# Shaping a helical minibinder against a RelE/ParE toxin

The starting design is a 66-residue minibinder that lays its first helix across the target, a type II toxin-antitoxin RelE/ParE family toxin from Sphingomonadaceae. All structures and outcomes here are computed, not measured.

Target: MTVGYVLSAAAEADLRDIIRYTRRQWGDTQTRAYIAKLQCGIESVSAGQGVFRDMTALYPGLRMVHCEHHFIFCLPRAKAPALVVAMFHERMDLMTRVADRLK

Starting design: NRRLALLKIYLYYYQKIYWKYHAKKISKKELEKIAKEMEKLMKKMIKKGASPEEIQKALDEFIKKQ

In silico complex, binder last:
Amino acid sequence: MTVGYVLSAAAEADLRDIIRYTRRQWGDTQTRAYIAKLQCGIESVSAGQGVFRDMTALYPGLRMVHCEHHFIFCLPRAKAPALVVAMFHERMDLMTRVADRLK
Amino acid sequence: NRRLALLKIYLYYYQKIYWKYHAKKISKKELEKIAKEMEKLMKKMIKKGASPEEIQKALDEFIKKQ
Repeated sequence: MTVGYVLSAAAEADLRDIIRYTRRQWGDTQTRAYIAKLQCGIESVSAGQGVFRDMTALYPGLRMVHCEHHFIFCLPRAKAPALVVAMFHERMDLMTRVADRLK
Repeated sequence: NRRLALLKIYLYYYQKIYWKYHAKKISKKELEKIAKEMEKLMKKMIKKGASPEEIQKALDEFIKKQ
């Protein structure tokens, strides 16, 4: 498959926030490099590859991976690309943020 | 929702351990070991029908020993 994941509307907003912040702090070149690393992490966790936490016992299908300075959450789907539901900075309160996103 | 409550508990304690690793107080290997032990404890208690409150108390004690 050429694309193994899609971003939810909320995750798309997360990515836009990351791009805006990173561009303001470090400029275009570092932003592109950072986003490429996040994309690699998303591709890996969506494919069930690499090191990630399988949180199925707590929420069916949920995977969490730490990539760079962000935690990425996704839900694999049987007949669709994995759905990326959140990309939260490691300093955010994950307990509250993930719970709100998965309501 | 019981599952959402349990997920919140897990993420709270995982992030506490994560910050010890980020502060270089434990290695990445130790982070992974502690996280796995924590998951095992939670799964055991869930199987026994423990409440989220009982699980949180057990995890408080578990983290203090780390």

On binder helix 1, Leu7, Tyr10, Leu11 and Tyr14 cover a largely hydrophobic target surface that includes Met55, Leu58, Met64, Phe71, Phe73 and Leu94. Binder Gln15 hydrogen-bonds to the target backbone at Glu90, Met92 and Leu94. From helix 2, Glu39 forms a salt bridge with target Arg53. Each variant is built on the running best, initially this design.

## R3Y and H22N

This pair is predicted to destabilize the complex and is dropped. Binder Tyr3 keeps the arginine's contact with target Pro60 and adds Tyr59, but binder Leu7 loses target Leu58. Asn22 has no steady partner, where histidine grazed target Glu90. The added aromatic contact may not repay those losses.

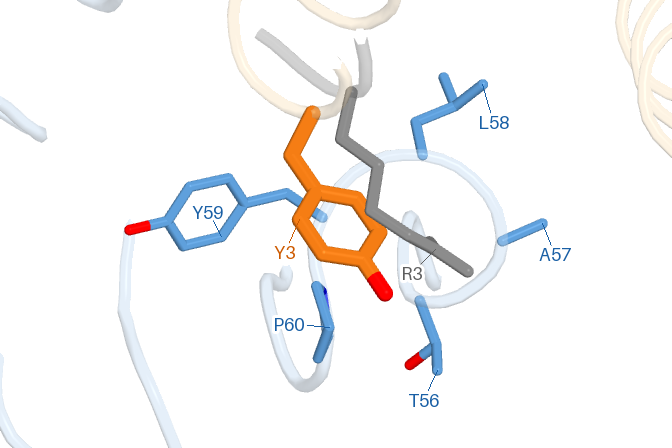
R3Y near target Tyr59 and Pro60, with the old side chain gray, the new one orange and target residues blue. Each close-up shows one of several predicted models, with close polar atoms joined by dashes; some don't hold up in repeat predictions, and the text doesn't count them.

## Y12V and E39Y

Against the running best, this variant loses on predicted affinity. Binder Val12 still meets target Met95. Tyr39 gives up the salt bridge to target Arg53, instead packing on Met55, Ala57 and Leu58 and hydrogen-bonding to the backbone of Thr56 and Ala57. Binder Leu11 also loses target Leu94. The charge pair may be worth more than its replacements.

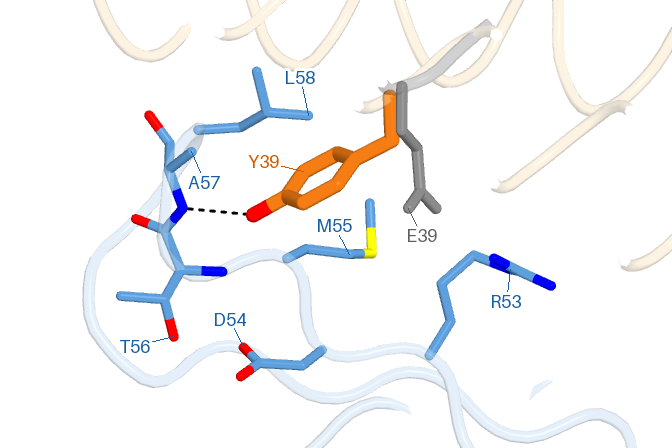
E39Y beside target Arg53, Met55, Thr56, Ala57 and Leu58.

## L4E and Y14F

Predicted affinity improves, making this the running best. Both binder positions keep their target partners: Ala99 for Glu4, and Arg53, Met64 and Phe71 for Phe14. Binder Leu7 trades target Leu62 for Ala99, which binder Lys8 releases. Shedding a hydroxyl may suit the greasy surface under position 14, but the substitutions cannot be credited separately.

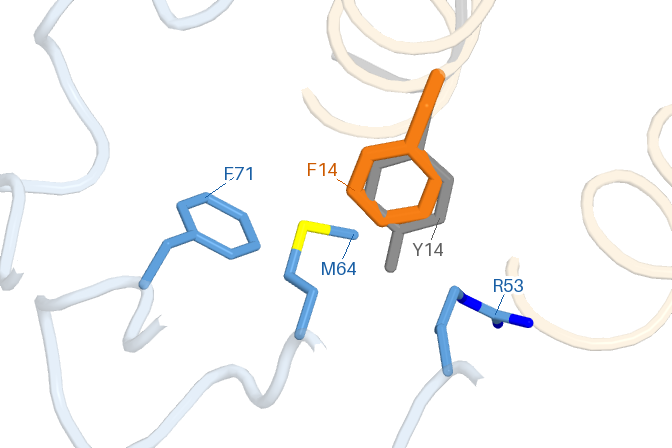
Y14F against target Arg53, Met64 and Phe71.

## L6A and Y10F

Modelled recognition of the target is far poorer, and the pair is discarded. No reliable placement emerges. Binder Leu6 had only brushed target Leu58, while Tyr10 lay against Met55 and Leu58. Phenylalanine keeps the ring, and the hydroxyl had no evident hydrogen bond, so the contacts do not explain so large a drop.

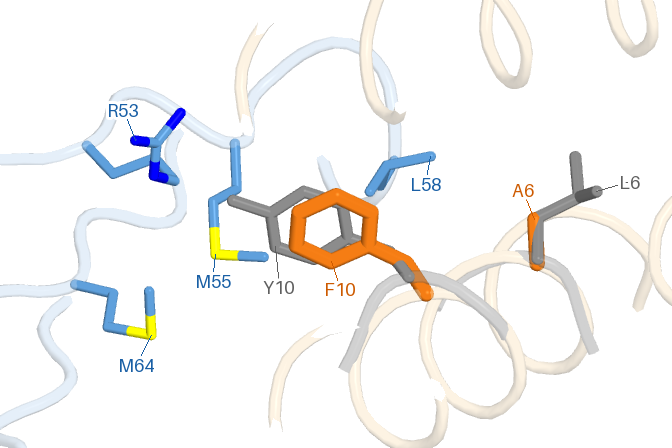
Y10F and L6A near target Met55 and Leu58.

## H22K and A35V

The thing to know about this pair is that it strengthens the predicted interaction, so it becomes the running best. Binder His22 only skimmed target Glu90 and Arg91, whereas the longer, positive Lys22 forms a salt bridge with Glu90. Val35 firms up alanine's marginal contact with target Arg53. Either gain could offset binder Met42 slipping off target Leu58.

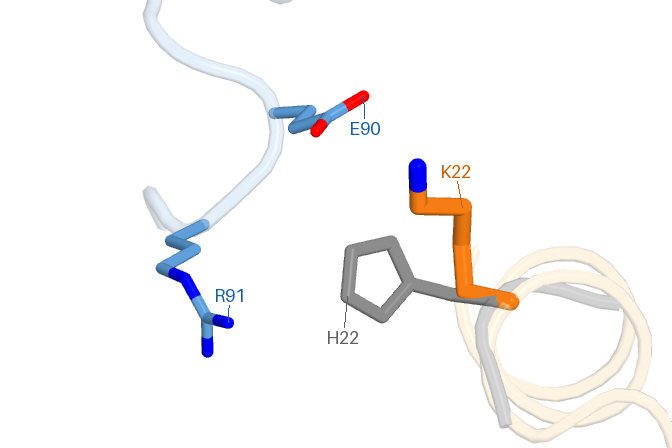
H22K beside target Glu90 and Arg91.

## L7Q, Q15D and W19R

These substitutions sharply weaken predicted binding and are set aside. The model cannot dock the variant convincingly. Binder position 7 turns polar where leucine met target Leu58 and Ala99. Asp15 is shorter than glutamine and cannot donate its side-chain hydrogen bonds to the target backbone. Arg19 puts a positive charge where tryptophan rested on target Arg91. Any of these could hurt.

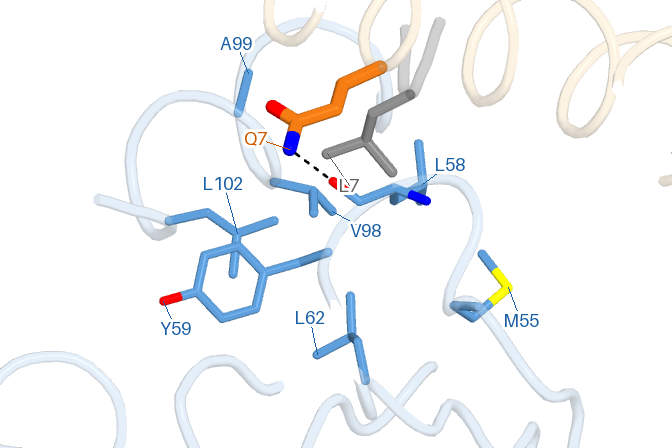
L7Q among target Leu58, Tyr59, Leu62 and Ala99.

## Y10F and Q15G

The computed complex is strongly destabilized, and the running best stands. There is no trustworthy pose. Glycine removes the binder side chain that bonded to the target's Glu90, Met92 and Leu94 backbone, and it favors helices poorly. However, Y10F, over target Met55 and Leu58, has now appeared in two severe losses, so Gly15 cannot take all the blame.

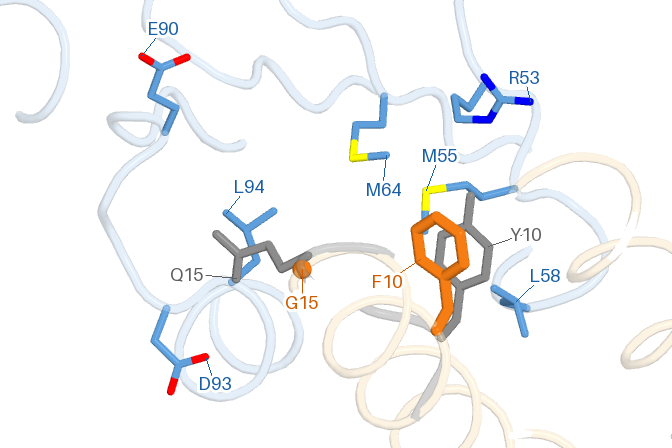
Y10F and Q15G, with the variant laid onto the earlier design's pose, near target Met55, Leu58, Glu90 and Leu94.

## E4L and F14M

This variant loses to the running best on predicted affinity. Restoring binder Leu4 keeps the contact with target Ala99, and binder Leu7 and Lys8 regain their original partners, target Leu62 and Ala99. Met14 reaches target Met64 and Phe71 but misses Arg53. A flat ring probably spans this patch better, although the reversion may also contribute.

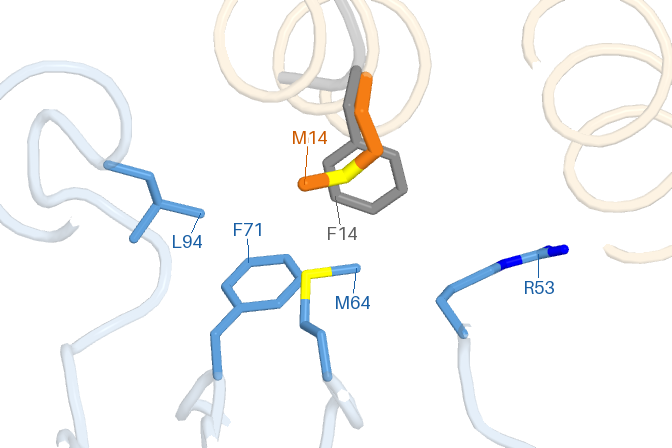
F14M facing target Arg53, Met64 and Phe71.

## E4A, L11E and K36E

Predicted affinity falls steeply, and none of these is kept. The binder finds no dependable position. Binder Leu11 sat among target Met55, Phe73, Leu94 and Val98, where burying a carboxylate should be costly. That is the likeliest cause, though the changes at binder position 4, on target Ala99, and position 36, near Arg53, are not tested alone.

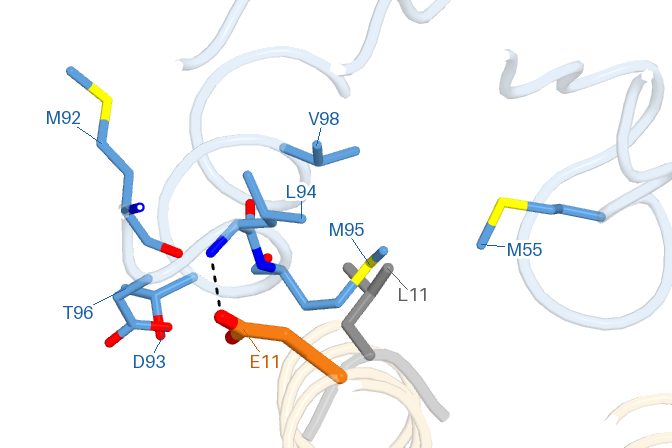
L11E among target Met55, Leu94, Met95 and Val98.

## R3L, V35I and E39R

Recognition is predicted to be much poorer, so the running best stays. The binding mode becomes uncertain. Binder Arg39 replaces a salt bridge to target Arg53 with likely repulsion, while Ile35 adds bulk beside that same arginine. Leu3 removes the long side chain that lay on target Tyr59 and Pro60. The charge reversal is the obvious suspect, though not isolated.

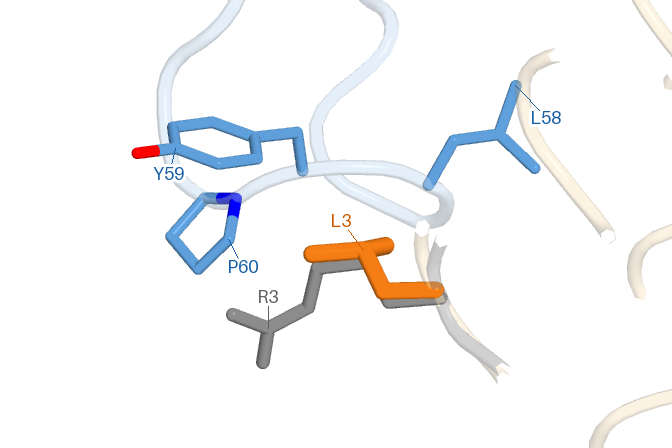
R3L, with the variant laid onto the earlier design's pose, near target Tyr59 and Pro60.

## E32D and K36H

This pair leaves the predicted interaction about the same and is not adopted. Binder Asp32 preserves glutamate's salt bridge with target Arg53, and His36, like lysine, hardly reaches that residue. Binder Phe14 loses its Arg53 contact at no evident net cost. Charge seems to matter more than length at position 32.

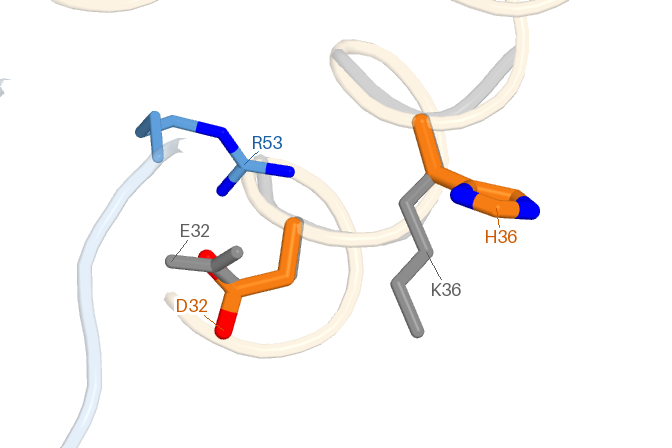
E32D and K36H beside target Arg53.

## L7I, Y18F and L31F

Together these improve predicted binding and become the running best. Binder Ile7 keeps target Leu58 and exchanges Ala99 for Tyr59. Phe18 forfeits tyrosine's hydrogen bonds to target His66 and Glu90, yet packs against both and Phe71. Position 31 has no lasting target contact before or after. Binder Leu11 gains target Met64, while binder Glu4 comes near the like-charged target Asp100. Better hydrophobic seating plausibly outweighs the polar costs.

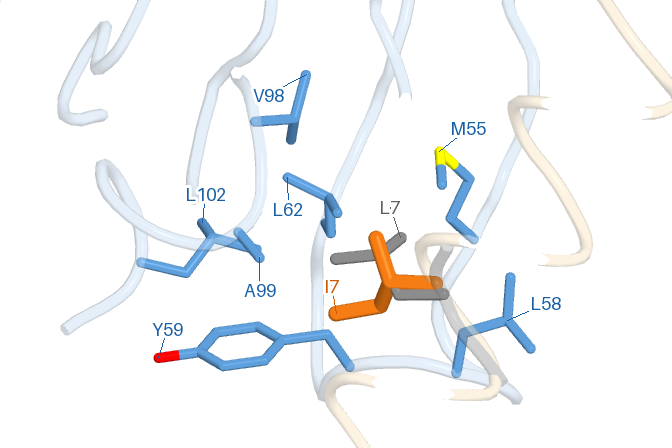
L7I near target Leu58, Tyr59 and Ala99.

## R3E and L6V

The modelled complex is greatly destabilized, and the pair is rejected. The binder shifts: Glu3 retains target Tyr59 but loses Pro60, and Val6 settles on target Leu58, which leucine only grazed. Binder Ile7 leaves Leu58 for target Leu62 and Phe73, Lys8 reaches target Phe88, and Glu4 leaves Ala99. These new contacts apparently reflect a poorer seating of the helix.

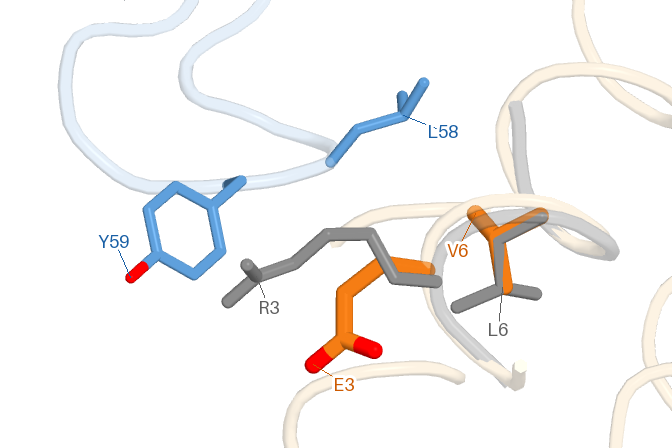
R3E and L6V, with the old binder laid onto the new pose, near target Leu58 and Tyr59.

## L11F and K22R

This variant roughly ties on predicted affinity, so the running best is retained. Binder Phe11 meets the same target residues as leucine: Met55, Met64, Phe73, Leu94 and Val98. Arg22 keeps the salt bridge to target Glu90 and adds a hydrogen bond to His69. Binder Ile7 moves from target Leu58 and Tyr59 to Val98 and Ala99. The pocket appears to accept a ring, though gains and losses could be cancelling.

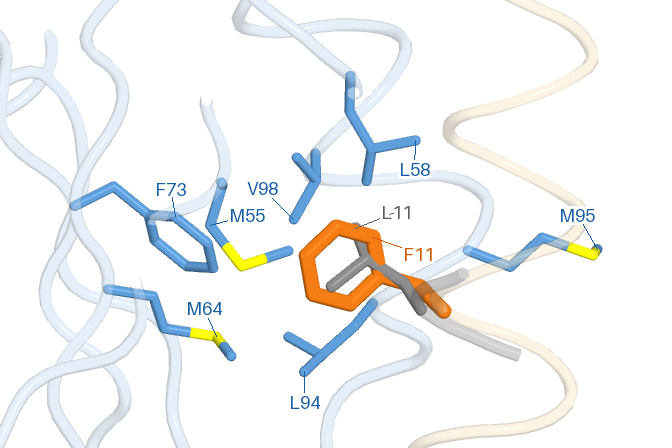
L11F among target Met55, Met64, Phe73, Leu94 and Val98.

## R3F, K8F and F14Y

Predicted affinity is greatly diminished, and nothing carries forward. The pose moves, with binder Phe3 trading target Pro60 for Leu62 while keeping Tyr59. Phe8 meets target Phe88, Arg97, Val98 and Arg101, where lysine lay on Met95. Tyr14 keeps phenylalanine's partners, but binder Ile7 loses target Leu58. Since the starting design accommodates Tyr14, the new rings at 3 and 8 more likely displace the helix.

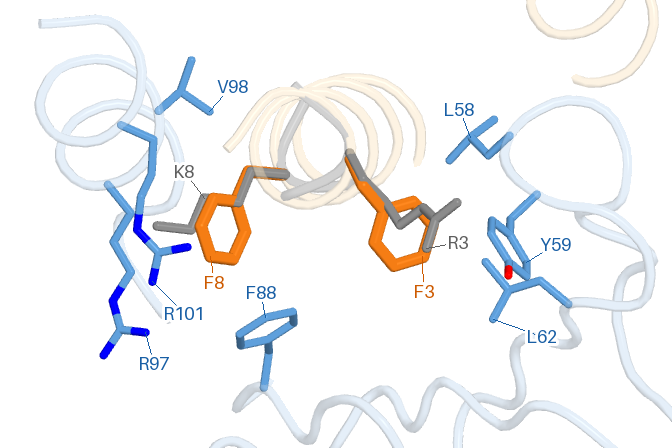
K8F and R3F, with the old binder laid onto the new pose, near target Tyr59, Leu62, Phe88, Arg97, Val98 and Arg101.

## L11M and M42W

This pair weakens predicted binding and is not kept. Binder Met11 holds target Leu94 and Val98 but loses Met55, Met64 and Phe73. Trp42 packs on target Leu58, which methionine scarcely reached, while binder Ile7 leaves Leu58 and Tyr59 for Val98, Ala99 and Leu102. Ile7 moves similarly in the L11F tie, so the poorly filled pocket at position 11 is the likelier explanation.

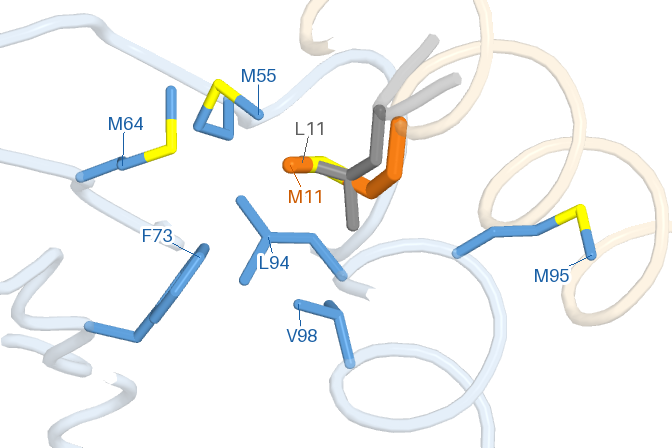
L11M among target Met55, Met64, Phe73, Leu94 and Val98.

## The overall best design

The best design carries L4E, L7I, Y14F, Y18F, H22K, L31F and A35V. It has a confidently modelled interface and is predicted to bind far better than the start.

Final design: NRREALIKIYLYYFQKIFWKYKAKKISKKEFEKIVKEMEKLMKKMIKKGASPEEIQKALDEFIKKQ

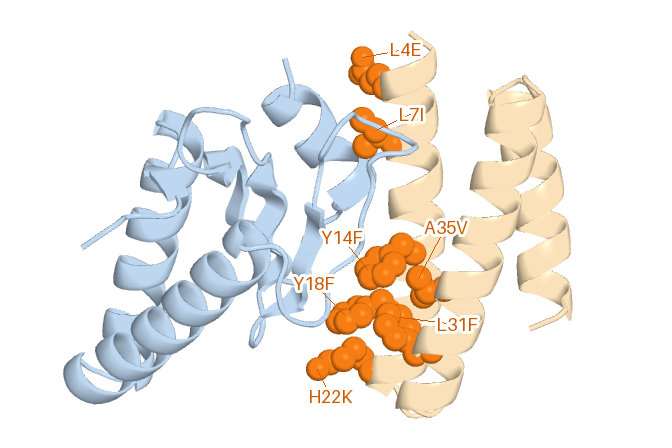
The whole final complex, with the target pale blue, the binder pale orange and side chains that differ from the start as orange spheres.

## What this target wants

The predictions favor a hydrophobic stripe along binder helix 1: isoleucine at 7 against target Leu58 and Tyr59, leucine or phenylalanine at 11 in the pocket between Met55 and Leu94, and phenylalanines at 14 and 18 around Phe71. They also favor keeping Arg3, Tyr10 and the backbone-bonding Gln15, since every variant replacing them scores lower.

Around that stripe, complementary charges are preferred: lysine or arginine at binder position 22 for target Glu90, and acids at 32 and 39 for target Arg53.

The predictions argue against polar or charged residues at binder positions 7 and 11, methionine at 11 or 14, a positive charge at 39, and bulky rings at 3 and 8. Because substitutions always come in groups, these preferences are inferences, and added contacts alone are a poor guide to predicted affinity.